Biochemist: The target is clathrin coat assembly protein ap19 from Vairimorpha: MINKLLVFTENKETRIVRTYADTYTDDEIKEIILLEKDSNIIGDIIFKKFDDIYFCLVVKNENELYALGLINTLVETLNYKFPNLTDINFVYQFKEIYDIIDSMFVGGYVIQ

The starting binder is a nanobody: EVQLVESGGGLVQAGGSLRLSCVASGISLAGGRHAWYRQPPGNERDWVATIIDDKLAYADSVKGRFTVSRDNAKNTLYLQMNSLEPEDTATYYCWDQNKRIWGQGTLVTVSS

All structures and binding outcomes here come from computational prediction, and none is an experimental measurement.

The first trial is L56I in the binder's CDR2, numbering sequentially along each chain. Is this variant predicted to bind more tightly than the starting design?

Structural biologist: No, predicted binding is weaker. Isoleucine keeps the side chain greasy and moves its branch nearer the backbone, but neither design has a reliable placement on the target, so contacts cannot explain the difference.

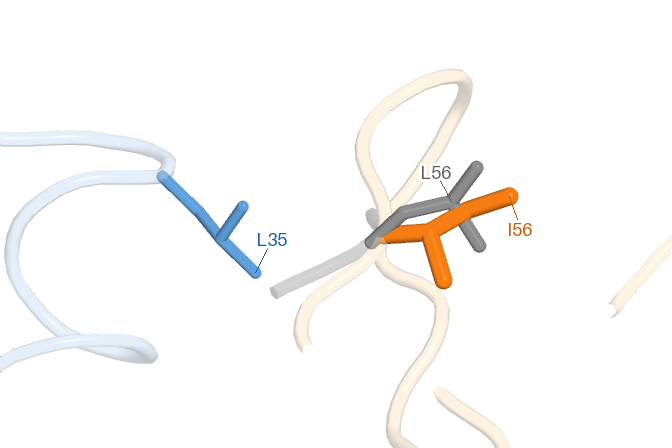
L56I near target Leu35, with the old side chain in gray, the new one in orange and target residues in blue. Each close-up shows one of several predicted models, with close polar atoms joined by dashes; only those that persist from model to model count as bonds in the text.

Biochemist: Does L56F, at the same position, disrupt the predicted association?

Structural biologist: Yes, modelled association suffers. Phenylalanine offers a larger, flat hydrophobic surface, yet the binding geometry stays uncertain. Leu56 remains.

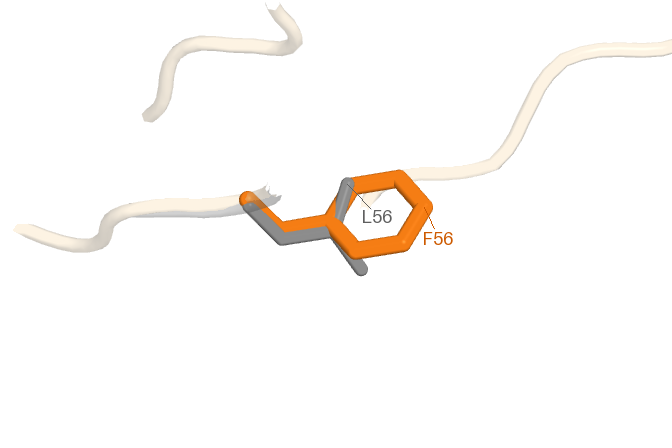
L56F with the old binder overlaid on the new pose, and no target residue close enough to draw.

Biochemist: Would Q97I, in CDR3, be expected to bind weaker or stronger?

Structural biologist: Weaker, most likely. It trades an amide that can donate and accept hydrogen bonds for a hydrocarbon. Without a dependable pose, I cannot point to a lost partner.

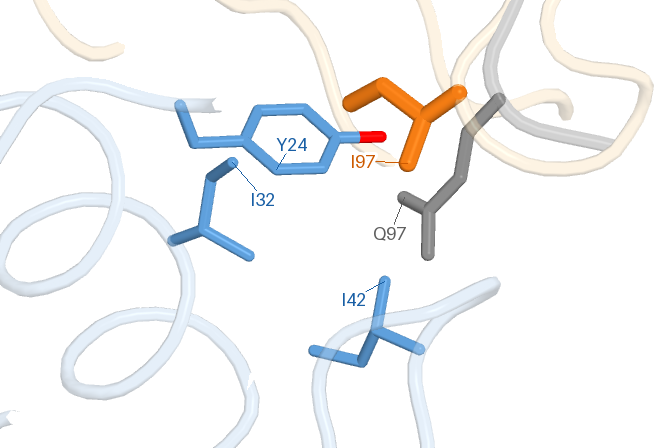
Q97I with the old binder overlaid, showing target Tyr24, Ile32 and Ile42.

Biochemist: Back in CDR2, how would you classify the predicted effect of T50H on binding?

Structural biologist: Decreased. A small hydroxyl-bearing side chain gives way to an imidazole ring, and the binder still finds no convincing position.

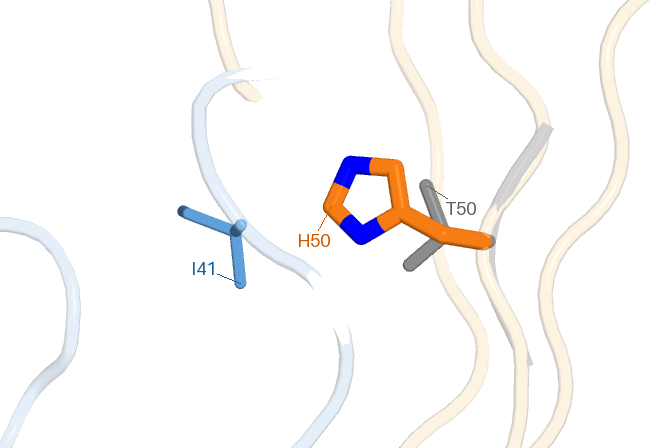
T50H with the old binder overlaid, showing target Ile41.

Biochemist: Consider T50R. Does it raise, lower or preserve computed binding?

Structural biologist: It lowers it. Arginine adds length and positive charge, but the complex is too uncertain to assign it any salt bridge.

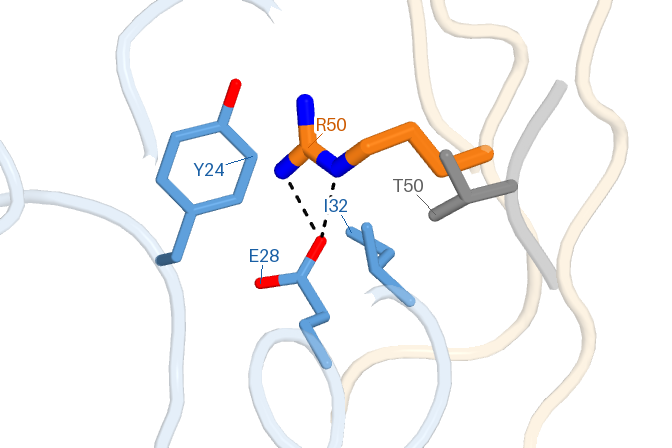
T50R with target Tyr24, Glu28 and Ile32.

Biochemist: Does T50K gain or lose predicted affinity?

Structural biologist: It loses predicted affinity, again with no settled pose. Histidine, arginine and lysine are all larger than threonine, so size may matter here, although that is only an inference.

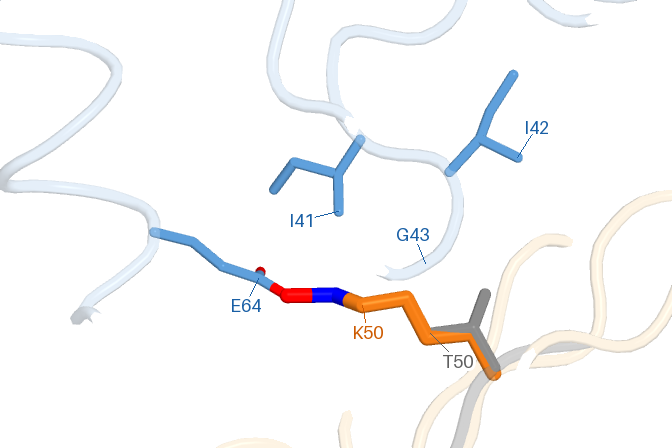
T50K with the old binder overlaid, showing target Ile41, Ile42, Gly43 and Glu64.

Biochemist: Is I52F, also in CDR2, predicted to bind more tightly?

Structural biologist: No, it is expected to bind more weakly. An aromatic ring replaces a compact branched side chain, and no trustworthy interface emerges to show why that hurts.

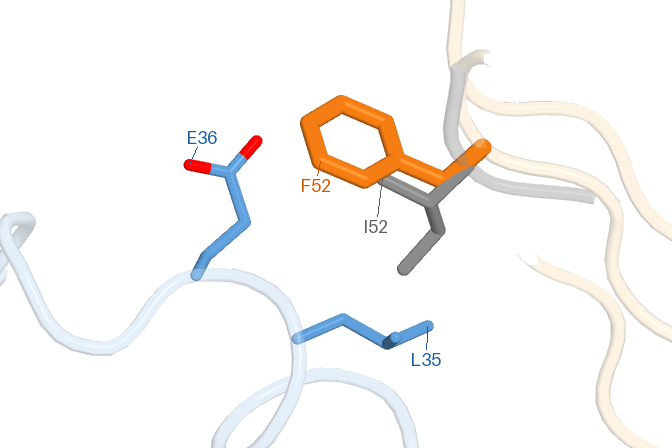
I52F with the old binder overlaid, showing target Leu35 and Glu36.

Biochemist: Does K55G, in the same loop, disrupt association in the prediction?

Structural biologist: Yes, it does. Glycine removes a charged side chain and allows the backbone more freedom. With the placement unresolved, I cannot say whether either is responsible.

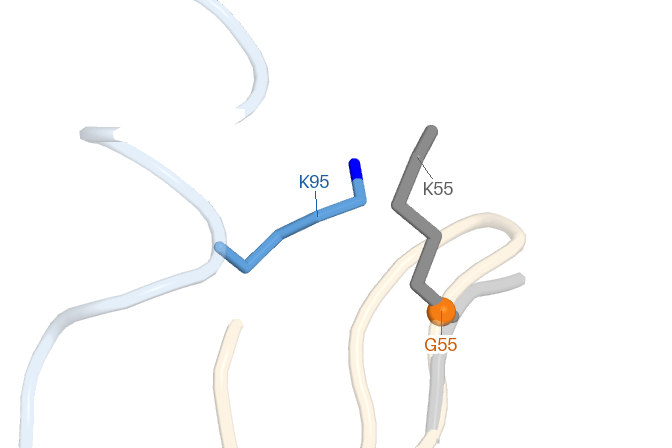
K55G with the old binder overlaid, showing target Lys95.

Biochemist: Would I52L be predicted to bind weaker or stronger?

Structural biologist: Weaker, most likely. Leucine has the same volume as isoleucine in a different shape, and it leaves the pose just as unresolved. The starting design remains the current lead.

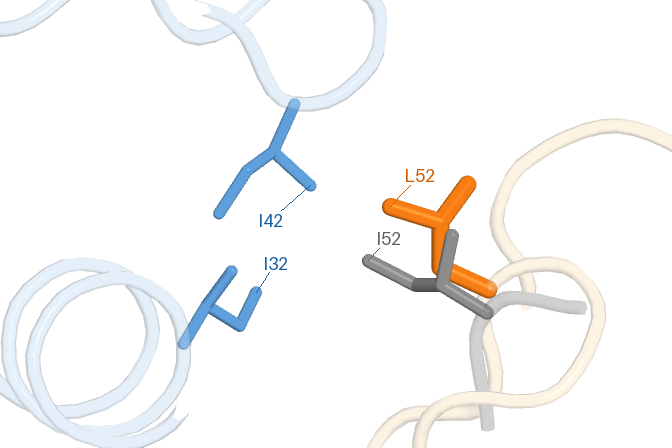
I52L with target Ile32 and Ile42.

Biochemist: Classify the effect of R33S, in CDR1, on predicted binding.

Structural biologist: Greatly increased. The binder now takes up a well-defined pose, in which its Ser33 hydrogen-bonds to target Tyr24 and rests against it. A short polar side chain may let the surfaces meet more easily than a long, flexible arginine does. The R33S variant becomes the current lead.

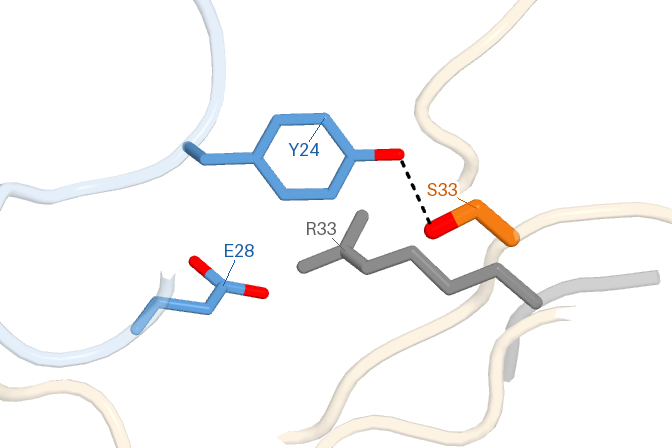
R33S with target Tyr24 and Glu28.

Biochemist: On that background, does R100F in CDR3 raise, lower or preserve computed binding?

Structural biologist: It lowers it sharply. Binder Arg100 donates hydrogen bonds to target Asn3 and the backbone of Asp22. Phenylalanine's ring can supply neither, and the pose becomes unreliable, suggesting that these polar links help anchor CDR3.

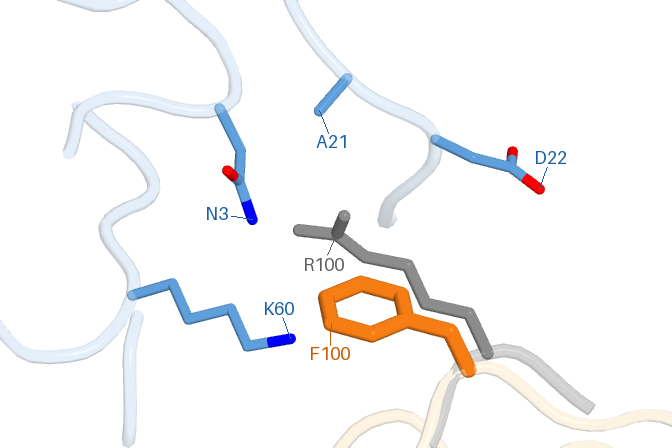
R100F with target Asn3, Ala21, Asp22 and Lys60.

Biochemist: Does L56Y gain or lose affinity in the prediction?

Structural biologist: It loses a great deal of predicted affinity. Binder Leu56 only grazes target Leu35, yet with tyrosine there is no longer a credible pose. So slight a contact does not explain so large an effect. Leucine has now outperformed isoleucine, phenylalanine and tyrosine, perhaps because it suits the loop's own shape.

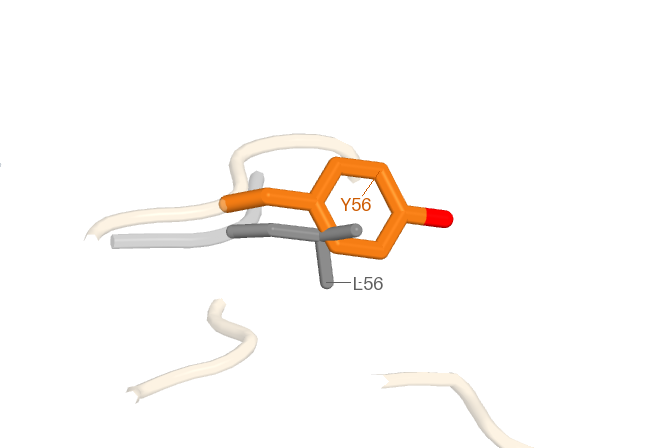
L56Y, with no target residue close enough to draw.

Biochemist: Is W95R, in CDR3, predicted to bind more tightly than the current lead?

Structural biologist: Yes, predicted binding is tighter. Binder Trp95 has no consistent contact with the target, whereas Arg95 forms a salt bridge with Asp22 and a hydrogen bond to the backbone of Thr23. Arginine's charged, hydrogen-donating tip seems well matched to this acidic loop.

Other contacts adjust too. Binder Gln97 switches its hydrogen bond from target Thr23 to Glu28, while Arg100 gains both a hydrogen bond and packing with Thr23. Binder Ser33 and Ala57 stop packing against target Tyr24 and Ile32, respectively. The current lead now carries R33S/W95R.

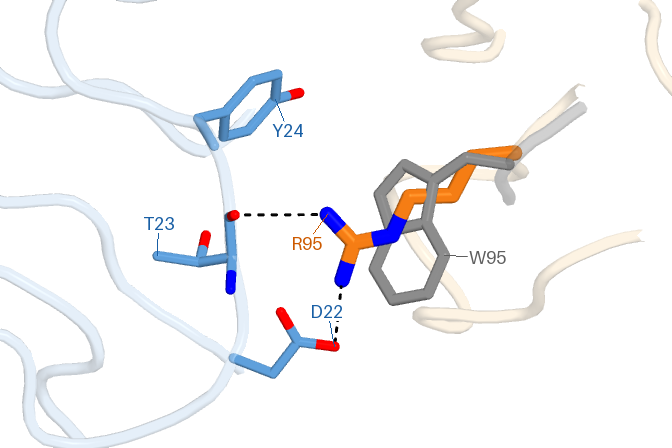
W95R with target Asp22, Thr23 and Tyr24.

Biochemist: Does T50I disrupt the modelled association?

Structural biologist: Yes, severely. Binder Thr50 lies against target Glu28 and hydrogen-bonds to it, and with isoleucine the pose is no longer dependable. Both residues branch near the backbone, but isoleucine is larger and lacks the hydroxyl. Together with the earlier substitutions here, this suggests a need for a side chain that is both small and polar.

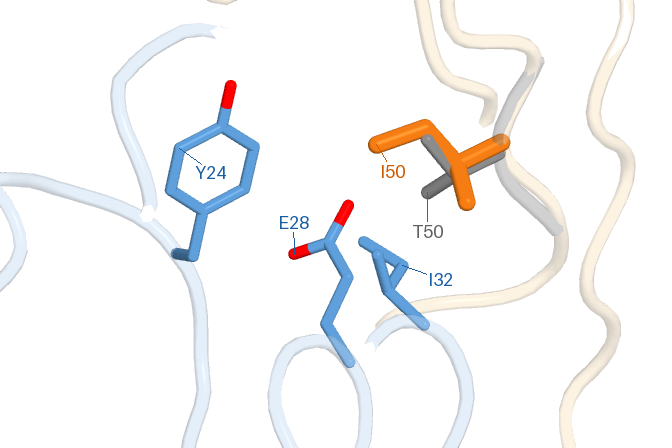
T50I with target Tyr24, Glu28 and Ile32.

Biochemist: Would S33R, restoring the original residue, be expected to bind weaker or stronger?

Structural biologist: Weaker, most likely. Binder Arg33 keeps the hydrogen bond to target Tyr24, and even adds packing against Gly43 and a salt bridge with Asp44. Elsewhere, however, binder Tyr37 loses its packing on target Thr25, and Arg95 loses its hydrogen bond to the Thr23 backbone. Arginine can evidently fit, but seemingly at a cost to its neighbors that the new contacts do not repay. Ser33 stays.

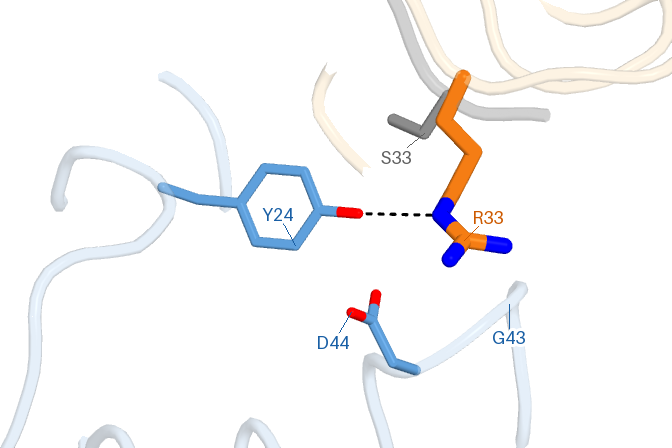
S33R with target Tyr24, Gly43 and Asp44.

Biochemist: How would you classify the predicted effect of R95L?

Structural biologist: Strongly decreased. Leucine can replace neither the salt bridge to target Asp22 nor the hydrogen bond to the Thr23 backbone, and the binder's placement becomes uncertain. Both leucine and tryptophan trail arginine, so this site appears to reward positive charge and hydrogen bonding over hydrophobic bulk.

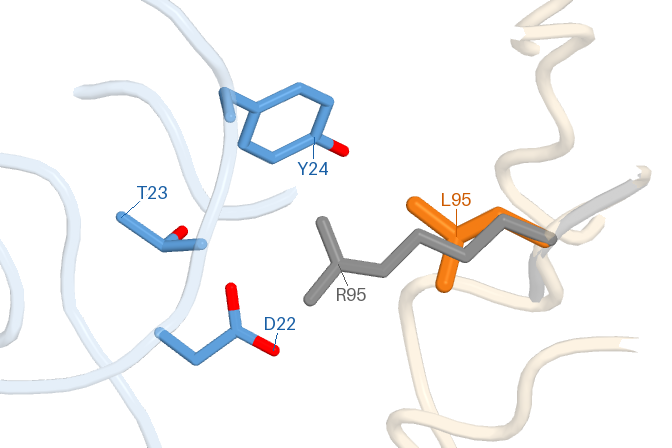
R95L overlaid on the earlier design's pose, with target Asp22, Thr23 and Tyr24.

Biochemist: Consider K55R in CDR2. Does it raise, lower or preserve predicted binding?

Structural biologist: It lowers it by a wide margin. Binder Lys55 lies against target Glu36 and forms a salt bridge with it. Arg55 instead hydrogen-bonds to the backbone of Leu35 and packs against Leu35 and Lys37, and the pose shifts.

Binder Tyr37 gains packing with target Glu28, and Ile52 with Leu35 and Glu36. But binder Ser33 loses its hydrogen bond to target Tyr24, Tyr37 leaves Thr25, and Trp47 leaves Asp27. I infer that accommodating the bulkier tip pulls the binder out of a better arrangement, even though the charge is conserved.

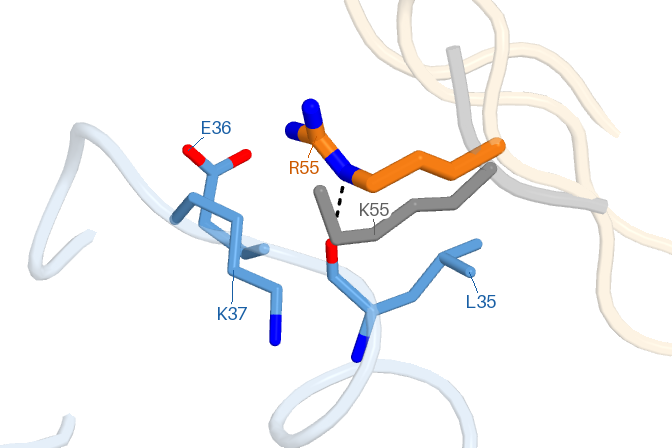
K55R with the old binder overlaid, showing target Leu35, Glu36 and Lys37.

Biochemist: Does K55I gain or lose predicted affinity?

Structural biologist: It gains predicted affinity. Binder Ile55 gives up the salt bridge but still touches target Glu36, and now also nestles against Leu35 and Ile42. Exposed salt bridges often contribute little because water competes for both charges, so covering those hydrophobic side chains is plausibly the better bargain. Glycine, which fared poorly earlier, could offer no such packing. K55I is kept.

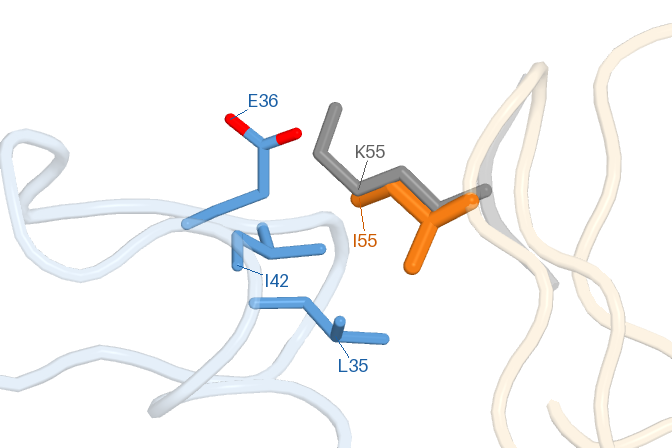
K55I with target Leu35, Glu36 and Ile42.

Biochemist: Which design is best overall?

Structural biologist: The R33S/K55I/W95R variant, which has a confidently modelled interface and is predicted to bind far better than the start. Its sequence is: EVQLVESGGGLVQAGGSLRLSCVASGISLAGGSHAWYRQPPGNERDWVATIIDDILAYADSVKGRFTVSRDNAKNTLYLQMNSLEPEDTATYYCRDQNKRIWGQGTLVTVSS

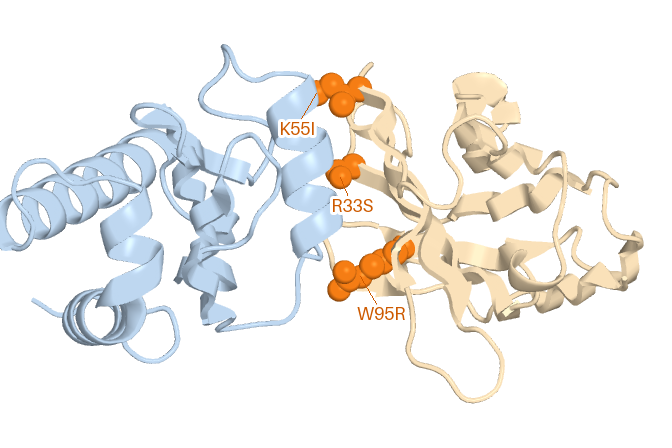
The whole final complex, with the target in pale blue, the binder in pale orange and side chains that differ from the start as orange spheres.

Biochemist: What does this target want from a binder?

Structural biologist: The predictions favor polar anchors beside a compact hydrophobic patch. In CDR3, they favor arginine at binder position 95, pairing with target Asp22 and the Thr23 backbone, and at 100, hydrogen-bonding to Asn3, Thr23 and the Asp22 backbone. Small hydroxyl-bearing residues suit positions 33 and 50, where serine bonds to target Tyr24 and threonine to Glu28. Binder Gln97 links those same two target residues, resting on Tyr24 and bonding to Glu28.

In CDR2, the preference is for isoleucine at 52 and 55. Both meet target Ile42, and Ile55 also covers Leu35 and Glu36, while binder Ala57 sits against Glu31 and Ile32.

The framework also takes part, although no trial tests it. Binder Tyr37 contacts target Thr25 and Glu28, and Trp47 lies across Asp27, Glu28 and Glu31. Binder Asp60 and Lys63 form salt bridges with target Lys12 and Glu31, respectively, though each also sits near a like charge.

The predictions argue against hydrophobic replacements for either CDR3 arginine, larger residues at 50, aromatic rings at 52 or 56, and arginine at 33 or 55. Although this face of the target is acidic, they favor added positive charge only where it reaches a partner without unsettling the surrounding contacts.